The target is the bacterial UPF0260 protein CPS_3515, or possibly one domain of it: MIDKNTQENPFWQTKSLAEMTRPEWESLCDGCAKCCLNKFIDDEDTDDDSELLPTDHIKEGEHIFYSNIACHLLNEKSCQCSKYEQRTTLVPDCVRLTQENIDAVFFMPPSCTYRRLQEGRGMPSWHPLLHKGKKSAMHKAGMSVRGKIVKDNEVSIENFEDHIVIWPLNDID

The starting binder is a 63-residue minibinder: QTLEERKAEFLRRYREALLKAAARRGGRVRRPLLPFYQEEGFYSELREEIQRELREIVREIRQ

Backbone model:
Amino acid sequence: MIDKNTQENPFWQTKSLAEMTRPEWESLCDGCAKCCLNKFIDDEDTDDDSELLPTDHIKEGEHIFYSNIACHLLNEKSCQCSKYEQRTTLVPDCVRLTQENIDAVFFMPPSCTYRRLQEGRGMPSWHPLLHKGKKSAMHKAGMSVRGKIVKDNEVSIENFEDHIVIWPLNDID
Amino acid sequence: QTLEERKAEFLRRYREALLKAAARRGGRVRRPLLPFYQEEGFYSELREEIQRELREIVREIRQ
Repeated sequence: MIDKNTQENPFWQTKSLAEMTRPEWESLCDGCAKCCLNKFIDDEDTDDDSELLPTDHIKEGEHIFYSNIACHLLNEKSCQCSKYEQRTTLVPDCVRLTQENIDAVFFMPPSCTYRRLQEGRGMPSWHPLLHKGKKSAMHKAGMSVRGKIVKDNEVSIENFEDHIVIWPLNDID
Repeated sequence: QTLEERKAEFLRRYREALLKAAARRGGRVRRPLLPFYQEEGFYSELREEIQRELREIVREIRQ
């Protein structure tokens, strides 16, 4: 059976993230591209705001805010980087999650598979690994950036905070 | 261009933009958090330093 990992004891249930092979690690990425979104941290808690925006906490006293602004190298429909090999030259602030920087998983959105597994929240039911590698269930669940972003070369940096949105924080399963 | 030169240019551009953003918001601005793509470890080595510098820039702007 070619999908034995999904049938009996899939590797994401039996191995820690550090124990995974490179192919296993790479297969966990659902391709949602939410990690390519520009984000903000506010480490001052202003209790005077009449309505607190939904946030994800990194540490006590810090709040993360997601925007709908994505790297200009990202293809919105495929949710893939169009110039991957040139990325560090063109987008110097681009950071990729690896097994070596696993502690950074807390900067990933709540729905990121790496974050879910590190936090013991399991594989989400829409994940491509549970759908023969296809991303359609993820897109239908609204768990990717498809159809929801603007590119960072279409907005001046000083206006980025005008683009804060709540949908990246959704973690449906 | 060296890693230090690329870092300095990045911080210069962000400082300018943060000052403009703050001018629109009565001195308030949030700290940018770098996206999580790291290709060759370049930004993991500088990441904490860059994030520390951005925190200081925001502090200076907010006063």

The site on the target includes a strand running from Lys39 to Asp42, the acidic loop residues Asp43 and Glu44, and a helical stretch from Ile157 to Asp162. Ile64, Phe65, Phe107 and a loop around Pro92 and Val95 add nonpolar surface. The binder consists of two helices joined by a long loop. All structures and binding effects described here are computed, and experiments might tell a different story.

The starting design serves as the baseline. The first mutation, p.Arg25Glu, replaces a loop arginine that rests against the target's Glu161 and forms a salt bridge with it. Predicted affinity is much lower, and no reliable binding mode emerges. The charge reversal probably turns attraction into repulsion on this acidic part of the target, so Arg25 stays.

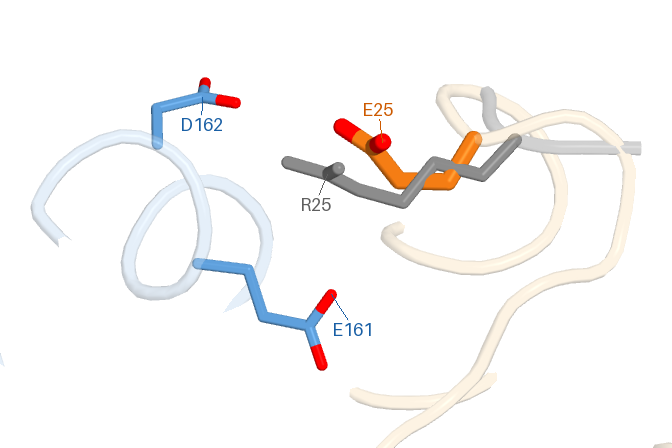
The p.Arg25Glu mutant is laid onto the earlier design's pose near Glu161 and Asp162, with the old side chain gray, the new one orange and target residues blue. Dashes in these pictures mark polar contacts in a single prediction; the discussion ignores those that don't recur across predictions.

In the binder's first helix, p.Tyr14Trp enlarges an aromatic residue that lies against the target's Ile157. The mutation is expected to enhance affinity. Tryptophan keeps that contact, and its broader ring may cover the nonpolar surface more fully. Contacts also change elsewhere: the binder's Pro32 meets the target's Phe40 and its Arg59 pairs with Glu44, while contacts with the target's Glu62 and Met108 are among those lost. This mutant becomes the baseline.

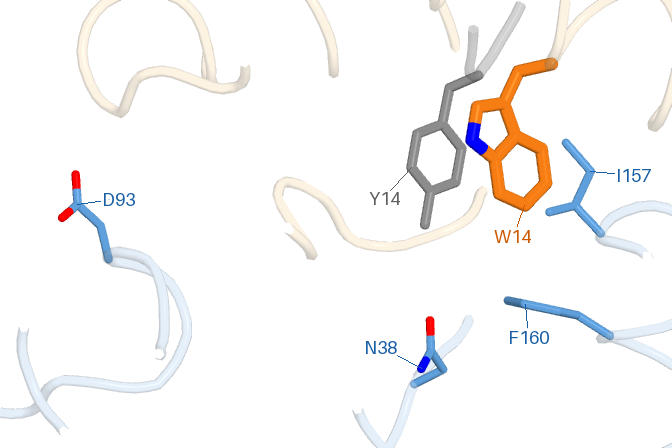
The p.Tyr14Trp mutation is shown with target residues Asn38, Asp93, Ile157 and Phe160.

The next mutant combines p.Ala17Asp, p.Phe36Met and p.Arg62Met. In the baseline, Ala17 sits against the target's Ile157 and Glu158, Phe36 grazes Pro92, and Arg62 forms a salt bridge with Asp42. The combination is predicted to be strongly deleterious and cannot be placed on the target with confidence. An aspartate beside a nonpolar residue and a glutamate is a plausible liability, as is the lost salt bridge, but the effects cannot be separated. None of these mutations is retained.

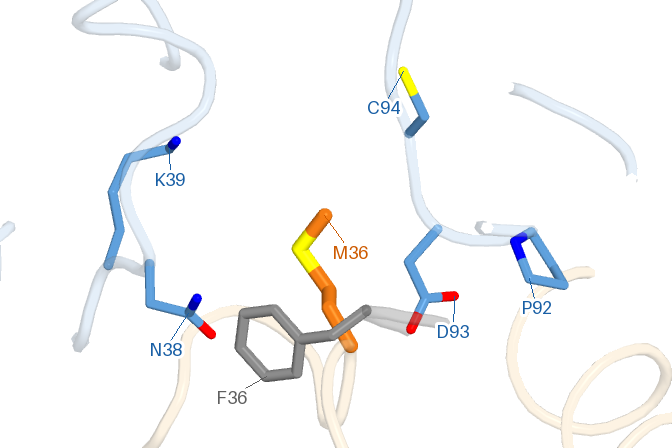
The p.Phe36Met mutation is shown with target residues Asn38, Lys39, Pro92, Asp93 and Cys94.

Arg47, in the binder's second helix, has no stable contact with the target in the baseline. Substituting a neutral amide, p.Arg47Gln, gives a far poorer predicted binder with no dependable pose. Direct contacts do not explain this, although the arginine might support the binder's fold or its overall attraction to an acidic target. The baseline is unchanged.

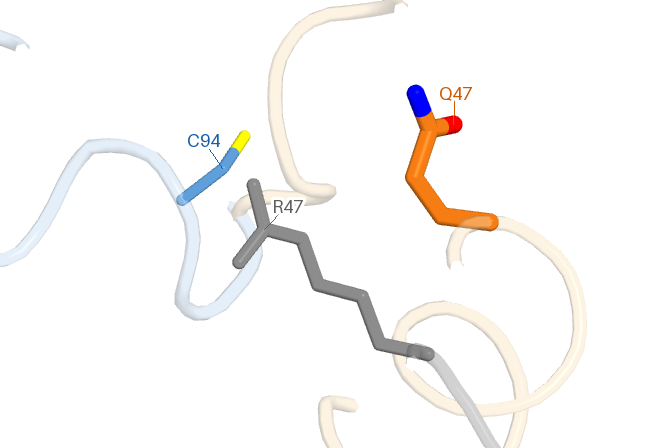
The p.Arg47Gln mutant is laid onto the earlier design's pose, with the target's Cys94 drawn.

The mutations p.Val29Pro, p.Arg30Pro and p.Phe36Pro together introduce prolines into the loop. Val29 only brushes the target's Glu161, and Phe36 its Pro92. Arg30 lies against Phe40, Asp42, Phe65, Glu161 and Ile164, and holds Glu161 through both a salt bridge and a backbone hydrogen bond. Predicted affinity falls sharply, leaving no credible model of the complex. Proline at position 30 would remove the charge, the long side chain and the backbone NH, which makes it the likeliest cause, though it is not tested alone. The mutant is discarded.

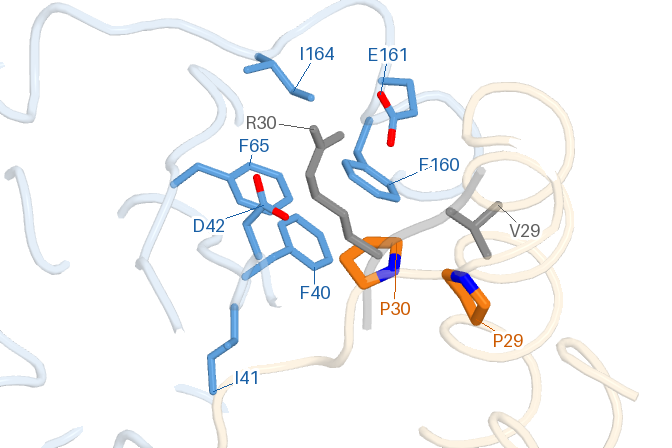
The p.Arg30Pro and p.Val29Pro mutations are shown with target residues including Phe40, Asp42, Phe65, Glu161 and Ile164.

Another mutant carries p.Pro35Glu, p.Ser44Asn and p.Arg62Gln. The binder's Pro35 and Ser44 make marginal contact with the target's Cys94 and Asp93, respectively, while Arg62 pairs with Asp42. Together the mutations are expected to reduce affinity greatly, and the binder's position becomes uncertain. A looser loop or a more negative net charge could be responsible, but no single mutation can be blamed. All are set aside.

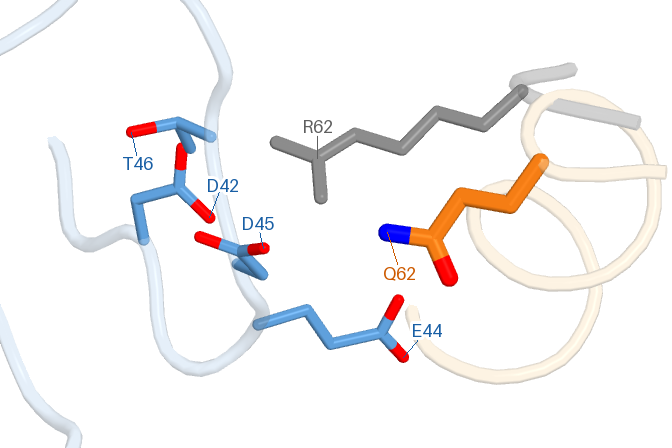
The p.Arg62Gln mutation is shown on the earlier design's pose with target residues Asp42, Glu44, Asp45 and Thr46.

On the second helix, p.Arg55Tyr replaces an arginine that forms a salt bridge with the target's Asp43. This mutant is a poorer predicted binder. The tyrosine merely skims Asp48, and although the binder's Arg62 picks up Asp43, its Arg59 loses Glu44. A neutral ring seems less suited than a cation to this acidic loop, and Arg55 is kept.

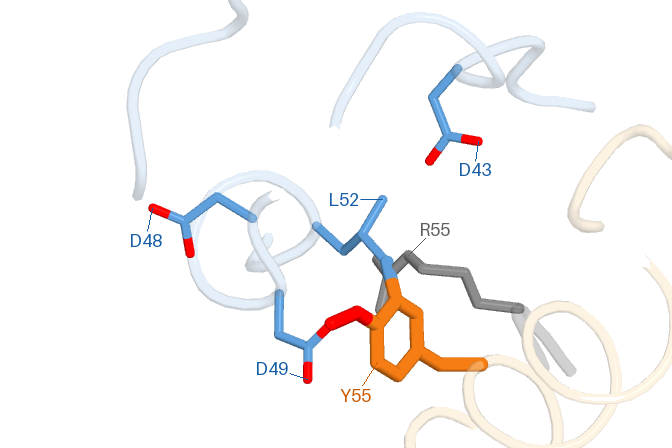
The p.Arg55Tyr mutation is shown with target residues Asp43, Asp48, Asp49 and Leu52.

The loop mutation p.Tyr37Phe removes the hydroxyl from a residue that touches and hydrogen bonds to the target's Asp152. It is predicted to be roughly neutral. Phenylalanine finds no lasting contact and the binder shifts on the target, which suggests that the hydrogen bond contributes little or is compensated in the new pose. The baseline retains tyrosine.

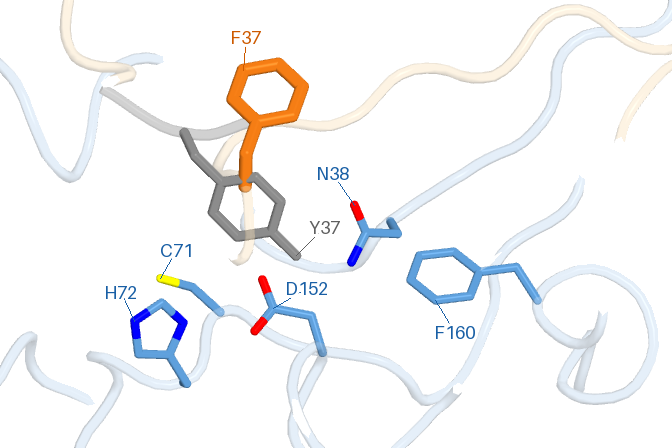
The p.Tyr37Phe mutation is shown with target residues Asn38, Cys71, His72, Asp152 and Phe160.

The binder's Arg31 lies against the target's Ile41, pairs with it through a backbone hydrogen bond, and forms a salt bridge with Asp43. With p.Arg31Lys, which preserves the charge, predicted affinity is lower. Lysine maintains both interactions with Ile41, but the salt bridge disappears and the pose moves. These observations alone do not establish which difference matters. The mutation is not adopted.

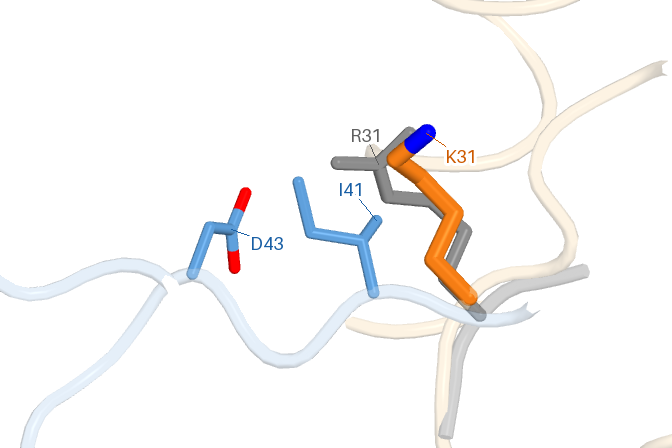
The p.Arg31Lys mutation is shown with target residues Ile41 and Asp43.

Nearby in the loop, p.Arg28Val puts a short, branched side chain in place of an arginine paired with the target's Asp48. The change is predicted to be highly deleterious, and the mutant has no well-defined pose. Valine can neither reach nor complement the carboxylate, and it may also alter the loop's shape. Arg28 remains.

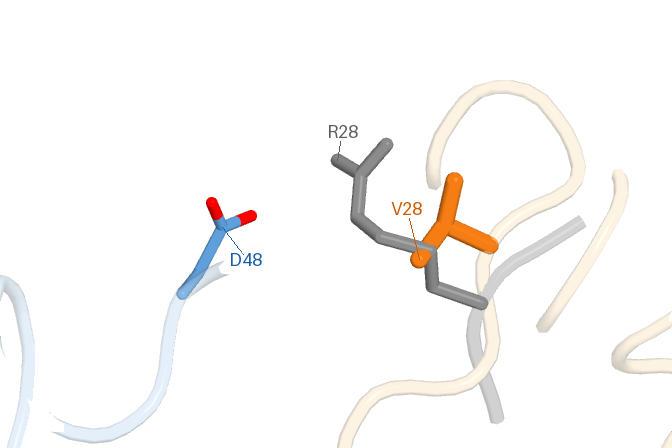
The p.Arg28Val mutant is laid onto the earlier design's pose, with the target's Asp48 drawn.

The mutation p.Arg31Ile offers a nonpolar replacement for the arginine that engages the target's Ile41 and Asp43. Predicted affinity is about the same. Isoleucine preserves the backbone bond and the packing with Ile41, while the pose shifts and the salt bridges of the second helix rearrange. Like lysine, it lacks the bridge to Asp43, so that loss alone cannot explain the lysine result. Isoleucine may compensate through its preference for extended backbone and its fit against Ile41. With no gain, the baseline keeps Arg31.

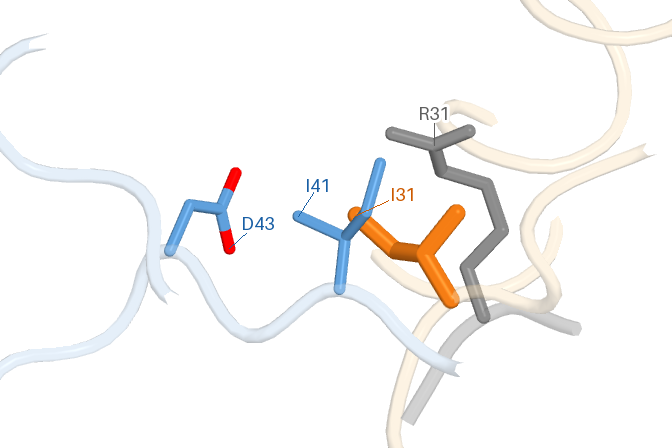
The p.Arg31Ile mutation is shown with target residues Ile41 and Asp43.

The binder's Pro32 rests on the target's Phe40, and p.Pro32Ile exchanges it for another nonpolar residue. The result is a much poorer predicted binder that cannot be positioned reliably. Proline probably contributes backbone geometry as well as packing, since it sits between residues 31 and 33, which pair with the target's strand. The proline is retained.

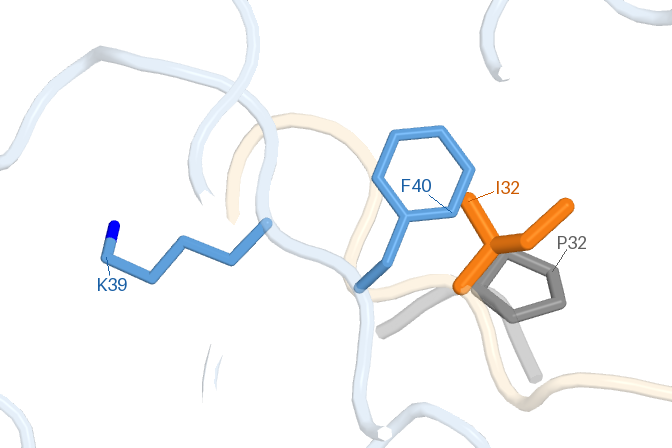
The p.Pro32Ile mutation is shown with target residues Lys39 and Phe40.

A further mutant joins p.Phe36Pro, p.Arg47Phe and p.Arg62His. In the baseline, Phe36 just reaches the target's Pro92, Arg47 has no persistent partner, and Arg62 pairs with Asp42. The combination is predicted to be beneficial. In a shifted pose, Pro36 settles against the target's Ala104 and Phe107, Phe47 makes no steady contact, and His62 lightly touches Glu44, which the binder's Arg59 releases. A compact ring that stiffens the loop against a nonpolar patch is a plausible advantage, but the credit cannot be assigned to one mutation. Evidently Pro36 is tolerated without the prolines at 29 and 30, and Arg62 can be replaced in this context. This mutant becomes the baseline.

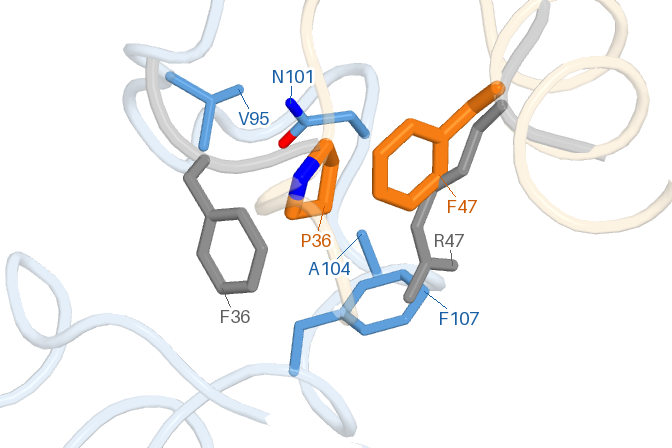
The p.Phe36Pro and p.Arg47Phe mutations are shown with target residues Val95, Asn101, Ala104 and Phe107, with the old binder laid onto the new pose.

The mutation p.Arg30Lys alters the loop arginine that bonds to the target's Glu161 and lies against Phe40, Asp42, Phe65 and Ile164. Little change in affinity is predicted. Lysine reproduces these contacts despite a shift in pose, suggesting that a long chain with a positive tip is sufficient. Arg30 stays in the baseline.

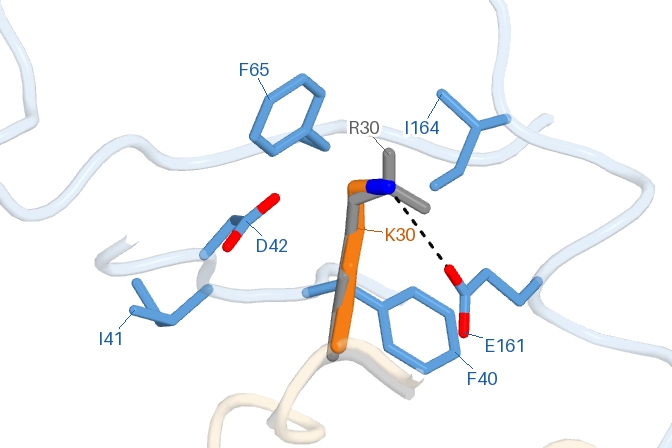
The p.Arg30Lys mutation is shown with target residues Phe40, Ile41, Asp42, Phe65, Glu161 and Ile164.

In the first helix, p.Phe10Trp enlarges a residue with no consistent target contact. Its predicted effect is essentially neutral. Tryptophan reaches the target's Leu90, but this added contact apparently brings no net benefit, and the mutation is not carried forward.

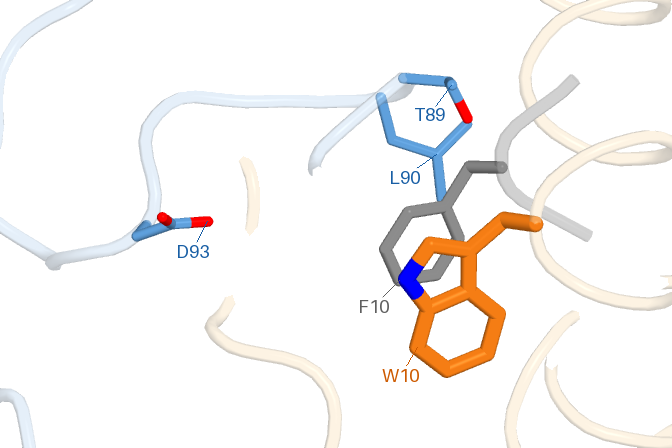
The p.Phe10Trp mutation is shown with target residues Thr89, Leu90 and Asp93.

The mutation p.Phe47Arg restores the original residue at a position where phenylalanine has no stable hold on the target. Predicted affinity is higher. Arginine makes no steady contact either, so any advantage is presumably indirect, perhaps through net charge or helix stability, which would also fit the glutamine result. The comparison suggests that the earlier gain came from Pro36, His62 or both, in spite of Phe47. This mutant is the new baseline.

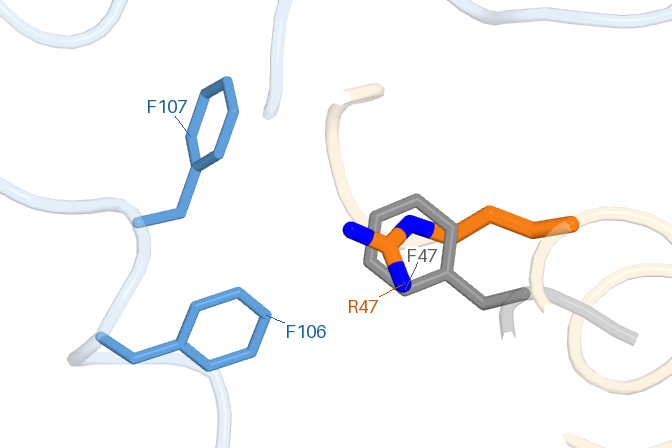
The p.Phe47Arg mutation is shown with target residues Phe106 and Phe107.

Near the end of the first helix, p.Arg24Leu replaces an arginine that hydrogen bonds to the target's Asn159 and the backbone of Glu158, and forms a salt bridge with Asp162. The mutation is expected to reduce affinity. Leucine only brushes Glu158 and Asn159, and a new contact between the binder's Gln38 and the target's Val95 does not make up the difference. Loss of the polar network is the likely reason, and Arg24 is kept.

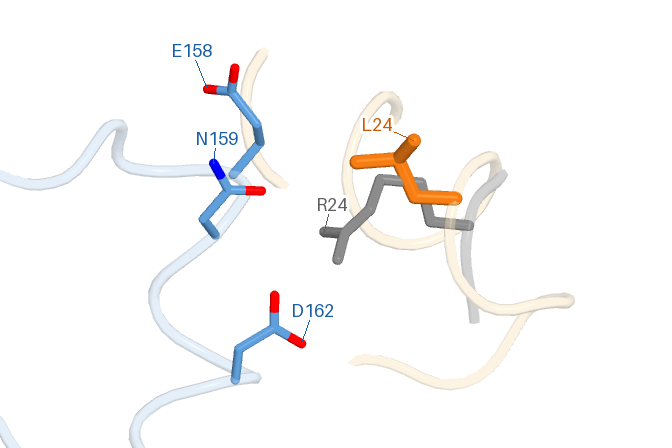
The p.Arg24Leu mutation is shown with target residues Glu158, Asn159 and Asp162.

The best design carries p.Tyr14Trp, p.Phe36Pro and p.Arg62His. It is a far better predicted binder than the start, with a confidently modelled interface, and has this sequence: QTLEERKAEFLRRWREALLKAAARRGGRVRRPLLPPYQEEGFYSELREEIQRELREIVREIHQ

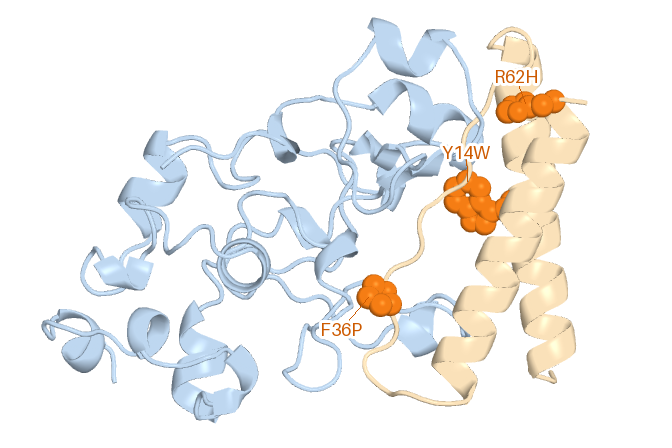
The final complex shows the target in pale blue and the binder in pale orange, with side chains that differ from the start as orange spheres.

The predictions favor a binder that meets this target's acidic residues with long, positive side chains. Arg24 serves the target's Asn159 and Asp162, Arg25 and Arg30 serve Glu161, and Arg28 and Arg55 face the stretch from Asp42 to Glu44 in the final model. Lysine is an acceptable alternative at position 30. Arginine is also preferred at 47, although it has no steady partner.

The modelled interface further depends on shape and nonpolar packing. Binder residues 31 and 33 pair with the backbone of the target's Ile41 and Lys39, with arginine or isoleucine favored over lysine at 31 and proline favored between them. The large ring of Trp14 covers the target's Phe40 and Ile157. Pro36 fits against Val95, Ala104 and Phe107, and His62 hydrogen bonds to Glu44, though these mutations are supported only as a pair. The predictions argue against an acidic residue facing Glu161, uncharged replacements for the arginines at 24, 28, 47 and 55, and loop changes likely to disturb the backbone from positions 29 to 32.